Researcher: This site mixes aromatic side chains with charged ones and exposed backbone, so a binder has to cover greasy surface without burying polar groups unpartnered. The target is an N-acetylmuramidase domain-containing protein from Bacteroidales, possibly just one domain of it.

Its sequence is: MPGARSAADWDRLTEDDYREVAAELDVEVAAIKAVVDIETGRKHQGFWKKGKAIINFDLSIYRTYAPRHGVNLSKARKKYPVIFRSPDVKKYGSQQAAQYARLEAAMEIDRASALESCFWGMFQIGGFNWRKCGCESVDEFCALMNRSERDQLELFAAFCRANDLVRFIRKKDWSGFALRYNGPGYKKHRYHKKMADAYKKFAKSSGR

The starting minibinder, 74 residues long, is: MSIKKKTVRITLSNGKTVSVLFKFDDDSPDKKVVGWELLTDDEEEFKKYRRLYQFPFFDRSLEEIMEIFSDLEE

Predicted complex (target, then binder):
């Protein structure tokens, strides 16, 4: 069966993954590789463990969106103070365990707003972007985020389409991409130059 | 339109301070935020907090944003 992936491959991007996503976006393989390399870092870690994407629960987003789902923040704080505190690595054993404890407590109150209030996967896409990523629900978004790094890359590709970022990747306009994705501090941190250098490296090894 | 800027120092729960430059429309009755930039020379700090650019802070007053940031975590 074409496209089947073993459980052992769930947390690794392959050359086929890059080629197929590049084709979907109509961009160079070296360009998509450069974006992934610079925006996810050397480890490209998308998962804490099998079935659980890397997450960061964000209290500021939660305070904004949870009330829109009917959550009373005062009652939530009293019942589940873990949601409203910094991640407690000592109590939970690791940063990701602490982050998941916050998410799980918030989900006891209201599942959708809890899921929307995390940044998910190797690209740290906010769950509130589920519709822009082409999903029918935040549950679908999270199921894909938790399934494989290929699915995380596909959601990133959809995110880029919805936010009009693909044209900057296609044109190799790294300053335009970094301004819109990384923000106005991109130049100080050399994101545009880092992407240009990464692109040159990947284009050379692919013969482009 | 009259765009004004204000730098805010925000202390995170671990005691570390981050500086954020806010741009706001001084002519609007609510002084709504129209942009922001994390002011840091530390690449890891920039990388950590840049994901907040996905979050739409638009249409909020500077005062509301400062309250949200006072709860911002490490």
């Amino acid at each position: 069966m074409p496209g089947a992936r073993s459980a052992a491959d769930w947390d690794r991007l392959t050359e086929d993954d890059y080629r197929e996503v590049a084709a979907e976006l109509d961009v160079e393989v070296a360009a998509i590789k450069a974006v992934v390399d610079i925006e996810t870092g050397r480890k490209h870690q998308g998962f804490w463990k099998k079935g659980k994407a890397i997450i960061n629960f964000d209290l500021s987003i939660y305070r904004t969106y949870a009330p829109r789902h009917g959550v009373n923040l005062s009652k939530a704080r009293k019942k589940y103070p873990v949601i409203f505190r910094s991640p407690d690595v000592k109590k939970y054993g690791s940063q990701q365990a602490a982050q998941y404890a916050r998410l799980e407590a918030a989900m006891e109150i209201d599942r959708a707003s809890a899921l929307e209030s995390c940044f998910w996967g190797m690209f740290q896409i906010g769950g509130f972007n589920w519709r822009k990523c082409g999903c029918e629900s935040v549950d679908e978004f999270c199921a894909l985020m938790n399934r494989s790094e290929r699915d995380q890359l596909e959601l990133f590709a959809a995110f880029c389409r919805a936010n009009d970022l693909v044209r900057f990747i296609r044109k190799k306009d790294w300053s335009g991409f970094a301004l819109r994705y990384n923000g106005p501090g991109y130049k100080k941190h050399r994101y545009h130059k880092k992407m240009a250098d990464a692109y040159k490296k990947f284009a050379k090894s692919s013969g482009r | 339109m009259s765009i004004k800027k204000k730098t805010v120092r925000i202390t995170l729960s671990n005691g570390k301070t981050v500086s954020v430059l806010f741009k706001f429309d001084d002519d609007s009755p609510d002084k709504k935020v129209v942009g922001w930039e994390l002011l840091t020379d530390d690449e890891e700090e920039f990388k950590k907090y840049r994901r907040l650019y996905q979050f739409p802070f638009f249409d909020r007053s500077l005062e509301e944003i400062m309250e949200i940031f006072s709860d911002l975590e490490e």

Modeller: All the structures and binding outcomes here are computed, not measured. The binder approaches mainly with its first helix and the following loop, while its second helix and tail lie further along the site. Each mutant is built from the running best and compared with it.

Researcher: What happens with E43A and K47M in the binder?

Modeller: A large predicted loss, with no reliable bound structure. Binder Glu43 forms a salt bridge with target Lys194, which alanine cannot make, whereas binder Lys47 only grazes target Gly41 and Tyr191. The missing charge pair is the likelier cause, though neither mutation is seen alone.

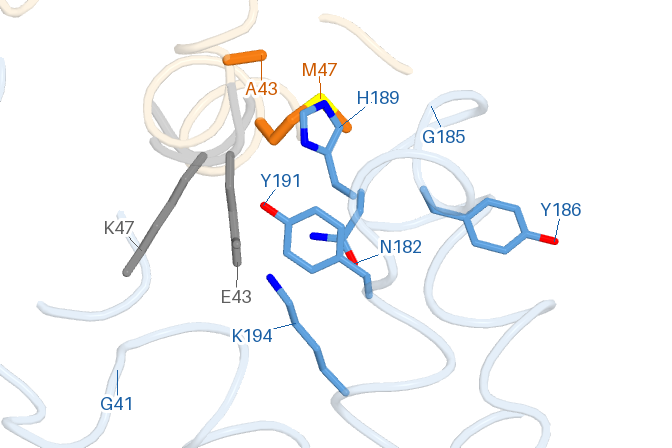
K47M and E43A near target His189, Tyr191 and Lys194, with old side chains gray, new ones orange and target residues blue. Each close-up shows one of several predicted models, with close polar atoms joined by dashes; the text follows the consensus of the predictions, so the two can differ.

Researcher: And D42L with E74M?

Modeller: That is predicted to be severely damaging, and the binder cannot be placed with confidence. Its Asp42 and Glu74 only brush target His189 and Ser86, respectively. Both mutations trade an acid for a hydrophobic side chain, but such faint contacts don't explain the result.

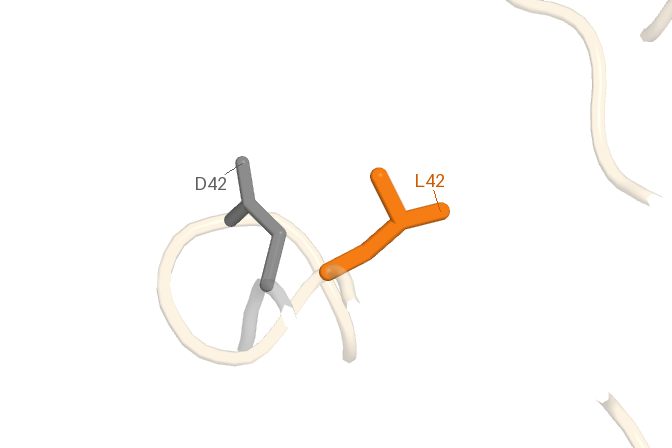
D42L, with no target residue close enough to be drawn.

Researcher: How about D41P, E43R and R50A?

Modeller: They are expected to reduce affinity sharply, leaving no dependable complex. Binder Asp41, Glu43 and Arg50 form salt bridges with target Lys188, Lys194 and Glu39, respectively. Proline and alanine cannot replace those charges, and the new arginine may be repelled by the lysine. The blame cannot be divided among them.

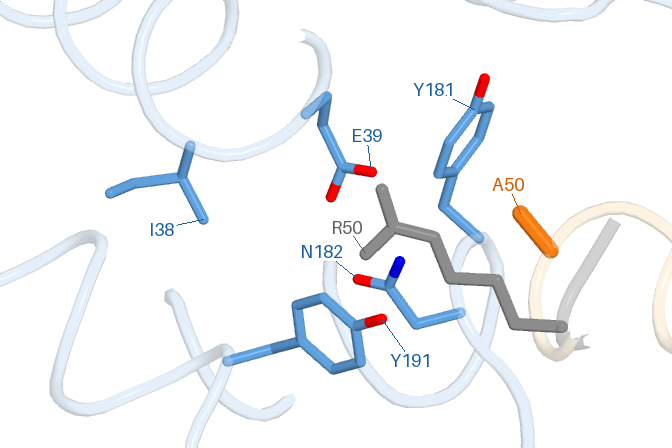
R50A beside target Glu39, Asn182 and Tyr191.

Researcher: What about R50K, L52Y and D71G?

Modeller: A predicted gain, and this mutant becomes the running best. Binder Lys50 keeps the salt bridge with target Glu39, exchanging hydrogen bonds to target Tyr191 and the Glu39 backbone for one to Asn182. Binder Tyr52 rests against target Phe119 as leucine did, but also reaches Ile61 and hydrogen-bonds to Asp58. A ring with a hydroxyl plausibly suits that mixed surface. Binder Gly71 gives up a salt bridge with target Arg63, and its backbone bonds to Ser60.

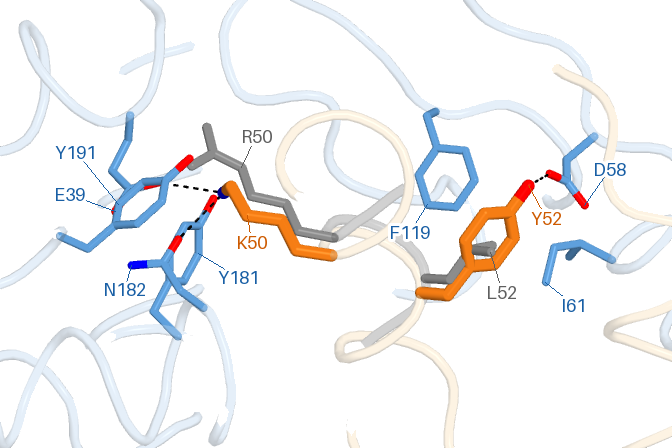
R50K and L52Y among target Glu39, Asp58, Ile61, Phe119 and Asn182.

Researcher: What do W36F and R60F do?

Modeller: They are expected to enhance affinity, so both join the running best. Binder Arg60 sat near target Arg68, like charge against like, whereas phenylalanine is neutral and lies against target Thr64. Binder position 36 only skims target Pro184 with either ring. Relief of repulsion is a reasonable inference, although contacts shift elsewhere too: binder Glu43 gains a hydrogen bond to target His189, and binder Glu73 loses its salt bridge with target Arg102.

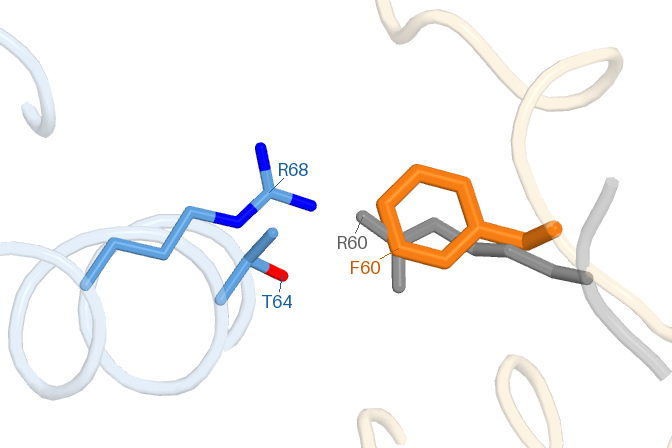
R60F near target Thr64 and Arg68.

Researcher: Next, E44S, R51E and F55L?

Modeller: The predicted loss is large, and no trustworthy binding arrangement emerges. Binder Glu44 has no consistent partner, Arg51 lies against target Asn56 and Phe119, and binder Phe55 covers target Ile61 and Thr64. Reversing the charge at position 51 may be costly, since it brings a carboxylate up to an aromatic face, but that mutation isn't isolated.

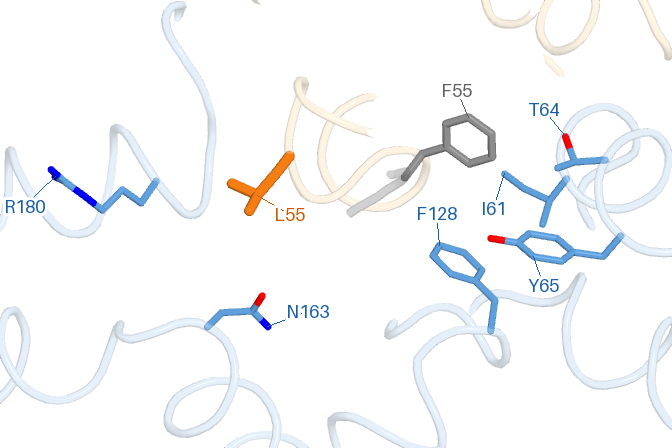
F55L, laid onto the earlier design's pose, near target Ile61, Thr64, Tyr65 and Phe128.

Researcher: And F36Y, R51Q and F69L?

Modeller: This mutant is predicted to be damaging. Binder Gln51 still meets target Phe119 but no longer Asn56, and binder Leu69 loses the contact phenylalanine had with target Ser60. Binder Tyr36 remains marginal beside target Pro184. Arginine's length and charge may suit position 51 better, though the binder's tail also slips from target Leu59 and Arg63.

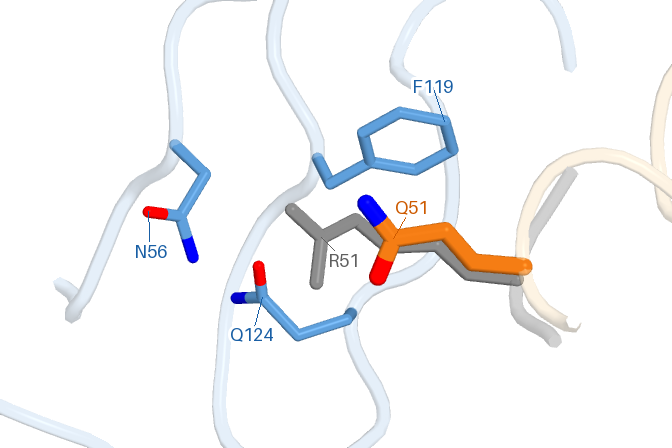
R51Q beside target Asn56, Phe119 and Gln124.

Researcher: What if K50R and Y52L restore the starting residues?

Modeller: That is expected to reduce affinity. Binder Arg50 keeps the salt bridge with target Glu39 and adds a hydrogen bond to Tyr191. Binder Leu52 touches target Ile61 and Phe119 but cannot hydrogen-bond to Asp58. The lysine and tyrosine are therefore favored as a pair, and since position 50 loses no contact, the tyrosine seems the likelier contributor.

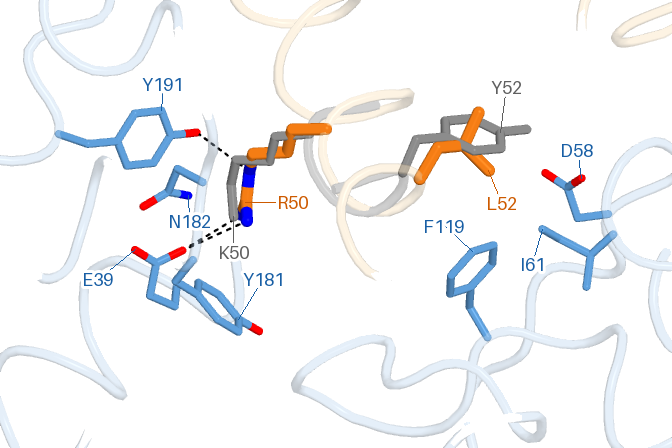
K50R and Y52L with target Glu39, Asp58, Phe119 and Tyr191.

Researcher: How do K50H, F55L and F69L fare?

Modeller: They are predicted to be tolerated, with essentially no change, so the running best stays. Binder His50 hydrogen-bonds to target Asn182 but loses the Glu39 salt bridge. Binder Leu55 shifts from target Ile61 and Thr64 to Phe128, and binder Leu69 leaves target Ser60. A new salt bridge between binder Glu64 and target Arg68 may compensate. The charge pair at position 50 appears dispensable in this combination.

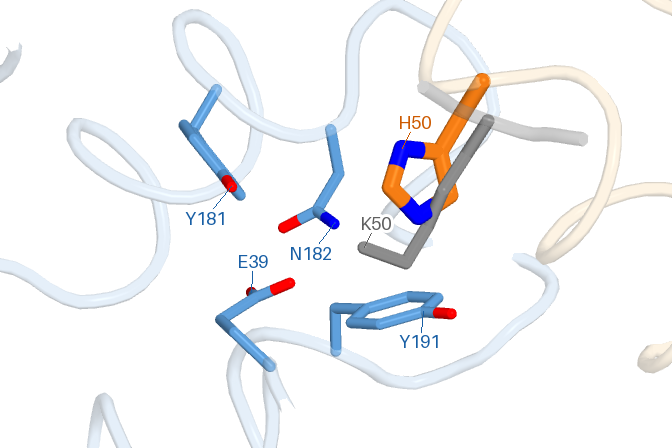
K50H near target Glu39, Asn182 and Tyr191.

Researcher: What about S2K, P56H and L72K?

Modeller: A large loss is predicted. Binder Pro56 sits against target Phe128, while histidine finds no lasting partner. Binder Lys72 trades leucine's hydrophobic contact with target Leu59 for a backbone hydrogen bond to Arg63. Binder position 2 stays out of the interface. Losing nonpolar contact, and perhaps proline's restraint on the loop, could account for this.

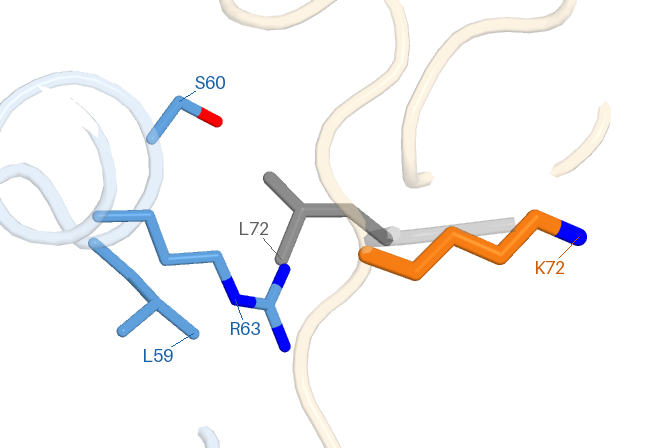
L72K beside target Leu59, Ser60 and Arg63.

Researcher: And D41S with F55A?

Modeller: Those are expected to reduce affinity. Binder Ser41 only brushes target Lys188, where aspartate made a salt bridge. Binder Ala55 touches target Phe128 instead of Ile61 and Thr64. Leucine made that same shift in a tolerated mutant, so the lost charge or alanine's small size is a better suspect than the shift itself.

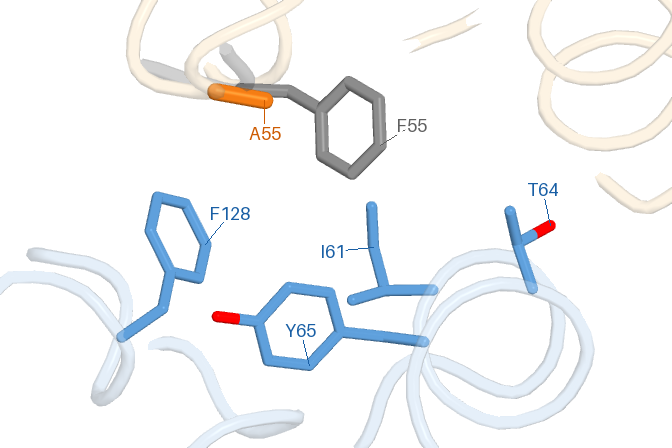
F55A among target Ile61, Thr64, Tyr65 and Phe128.

Researcher: What comes of Y53F, F55E and I68L?

Modeller: They are predicted to be strongly damaging. Binder Tyr53 lies along target Asn182, Gly183 and Pro184, and phenylalanine loses that hold. Binder Glu55 forms a salt bridge with target Lys132 but abandons Ile61 and Thr64, and binder Gln54 loses target Phe119. Binder Leu68 keeps contact with target Ser60. The new charge pair apparently cannot repay the lost packing.

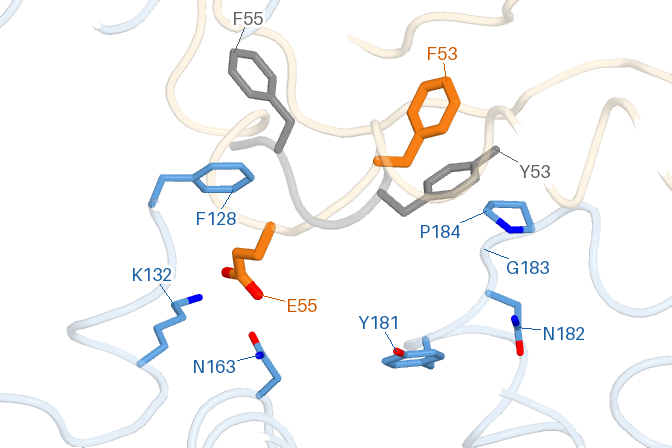
Y53F and F55E near target Phe128, Lys132, Asn182 and Pro184.

Researcher: How about K32R, F55L and I68L?

Modeller: This combination is predicted to be advantageous and becomes the running best. Binder Leu55 settles against target Phe128, and binder Leu68 adds a backbone hydrogen bond to target Ser60. The backbones of binder Gly71 and Leu72 also bond to that serine, while binder Glu73 reaches target Leu59. Binder position 32 has no regular partner before or after. A better-seated tail may explain it. Both leucines also appeared in heavily damaged mutants, which shows how companion mutations can obscure a residue's value.

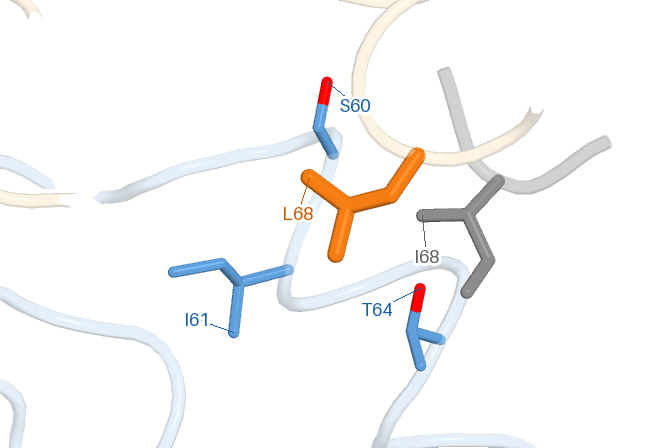
I68L beside target Ser60, Ile61 and Thr64.

Researcher: What do D42N, F46Y and L72V do?

Modeller: Predicted affinity is about unchanged, and the running best stands. Binder Tyr46 keeps phenylalanine's contacts, including target His189 and Tyr191, and adds hydrogen bonds to the backbone of target Asn182, Gly183 and Gly185. However, binder Val72 and Gly71 lose their bonds to target Ser60. Binder Asn42 stays peripheral, near target His189. The changes may cancel, or the new bonds may merely replace bonds to water.

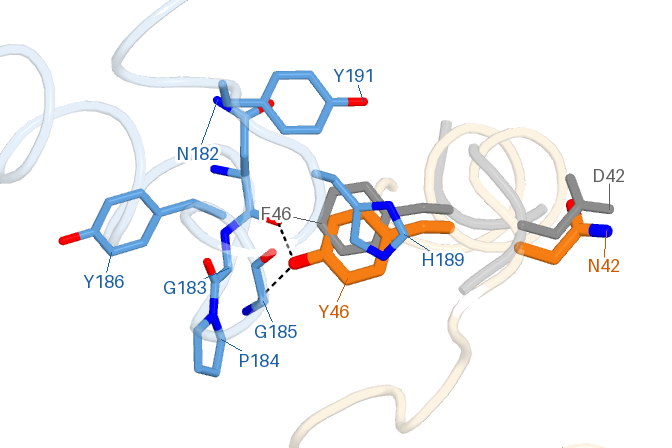
F46Y and D42N near target Asn182, Gly183, Gly185 and His189.

Researcher: And P56A with E73Q?

Modeller: Expect a steep reduction in affinity. Binder Ala56 loses proline's contact with target Phe128. Binder Glu73 touches target Leu59 and, in the running best, pairs with Arg102 again, while neutral glutamine does neither. Either loss could matter, although this is the second large predicted loss involving that proline.

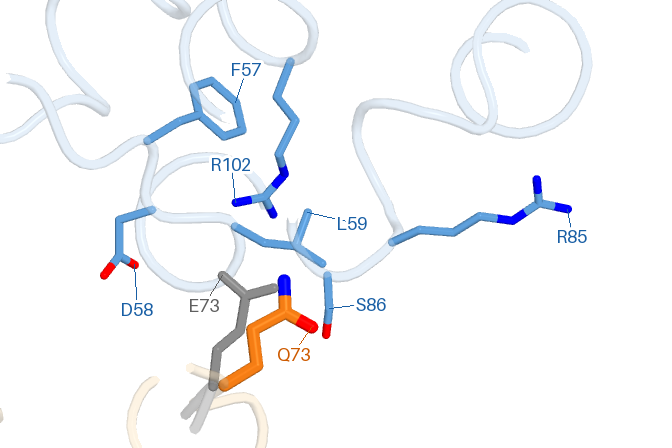
E73Q near target Leu59, Ser86 and Arg102.

Researcher: What about R51Y, Y52L and L55W?

Modeller: A large predicted loss, without a credible bound model. Binder Arg51 lies against target Phe119 and hydrogen-bonds to Gln124, and tyrosine may not reproduce that geometry. Leucine at binder position 52 cannot bond to target Asp58, and tryptophan may crowd the space that binder Leu55 occupies beside target Phe128. These are inferences from the old contacts alone.

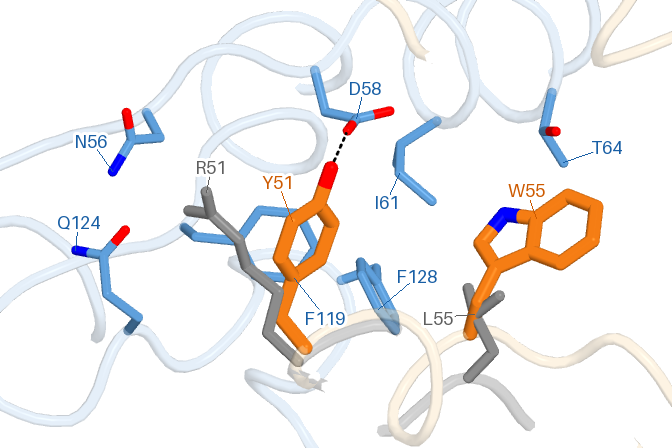
R51Y and L55W among target Asn56, Phe119, Gln124 and Phe128.

Researcher: How do E43R, F46Y and Y52R fare?

Modeller: They are predicted to be very damaging, and the binder's placement becomes uncertain. Arginine at binder position 43 replaces the acid paired with target Lys194, and at position 52 it removes the ring lying against target Ile61 and Phe119. F46Y, beside target His189 and Tyr191, was part of a tolerated mutant, so suspicion falls on the arginines.

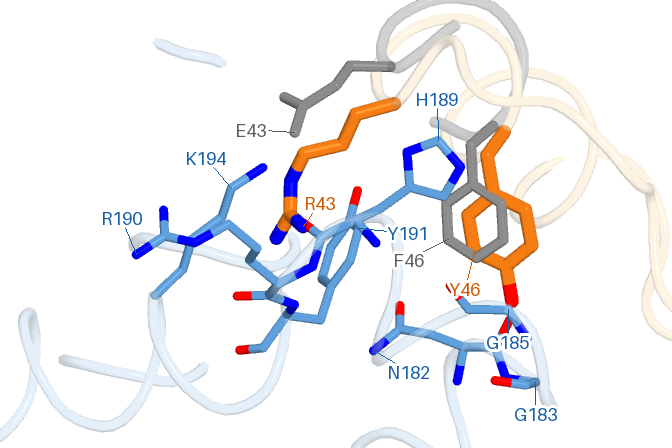
F46Y and E43R, laid onto the earlier design's pose, near target His189, Tyr191 and Lys194.

Researcher: And E37L, K50E and Y52R?

Modeller: That mutant is expected to reduce affinity greatly, with no convincing complex. Binder Glu37 rests against target Pro184, and leucine's effect there is unclear. Binder Glu50 would face target Glu39, turning attraction into repulsion, which is plausibly harsher than histidine's simple loss of the salt bridge. Binder Tyr52 again loses its ring.

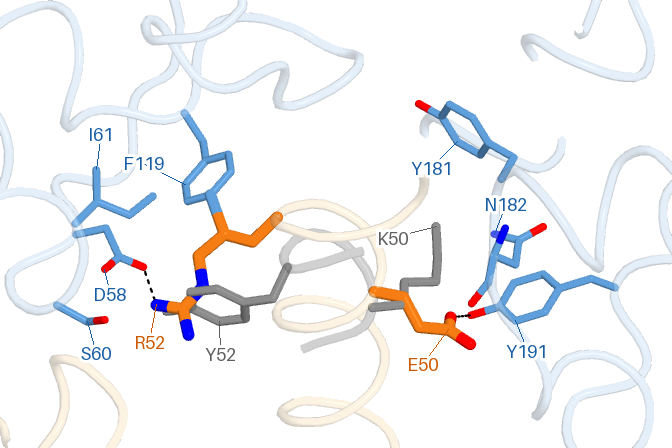
K50E and Y52R near target Asp58, Phe119, Asn182 and Tyr191.

Researcher: With that last mutant covered, which design is best overall?

Modeller: The one carrying K32R, W36F, R50K, L52Y, F55L, R60F, I68L and D71G. It shows a large predicted gain over the start, and its interface is modelled with confidence.

Its sequence is: MSIKKKTVRITLSNGKTVSVLFKFDDDSPDKRVVGFELLTDDEEEFKKYKRYYQLPFFDFSLEEIMELFSGLEE

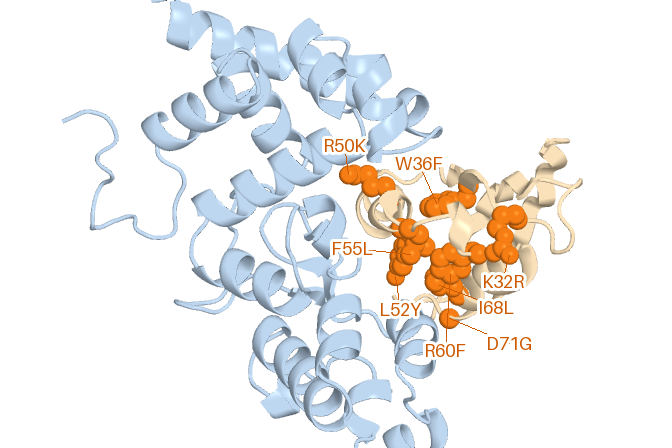
The whole final complex, with the target pale blue, the binder pale orange and side chains that differ from the start as orange spheres.

Researcher: So what does this target want from a binder?

Modeller: The predictions favor a well-packed center with matched charges around it. On the binder, that means an aromatic ring at position 46 against target His189 and Tyr191, Arg51 and Tyr52 around target Phe119, and Tyr53 along target Gly183 and Pro184. Binder Gln54, never mutated, hydrogen-bonds to target Asn129 and the backbone of Gln124 and Gly126. Binder Leu55 and Pro56 cover target Phe128, binder Phe60 meets target Thr64, and the backbone at binder positions 68, 71 and 72 holds target Ser60.

For charges, they favor acids at binder positions 41, 43 and 73, facing target Lys188, Lys194 and Arg102, and lysine at position 50 facing target Glu39. They disfavor like charges meeting, replacing binder Arg51, Tyr52 or Pro56, and a tiny, acidic or very bulky residue at position 55. Since every mutant combines mutations, each preference for an individual residue remains an inference.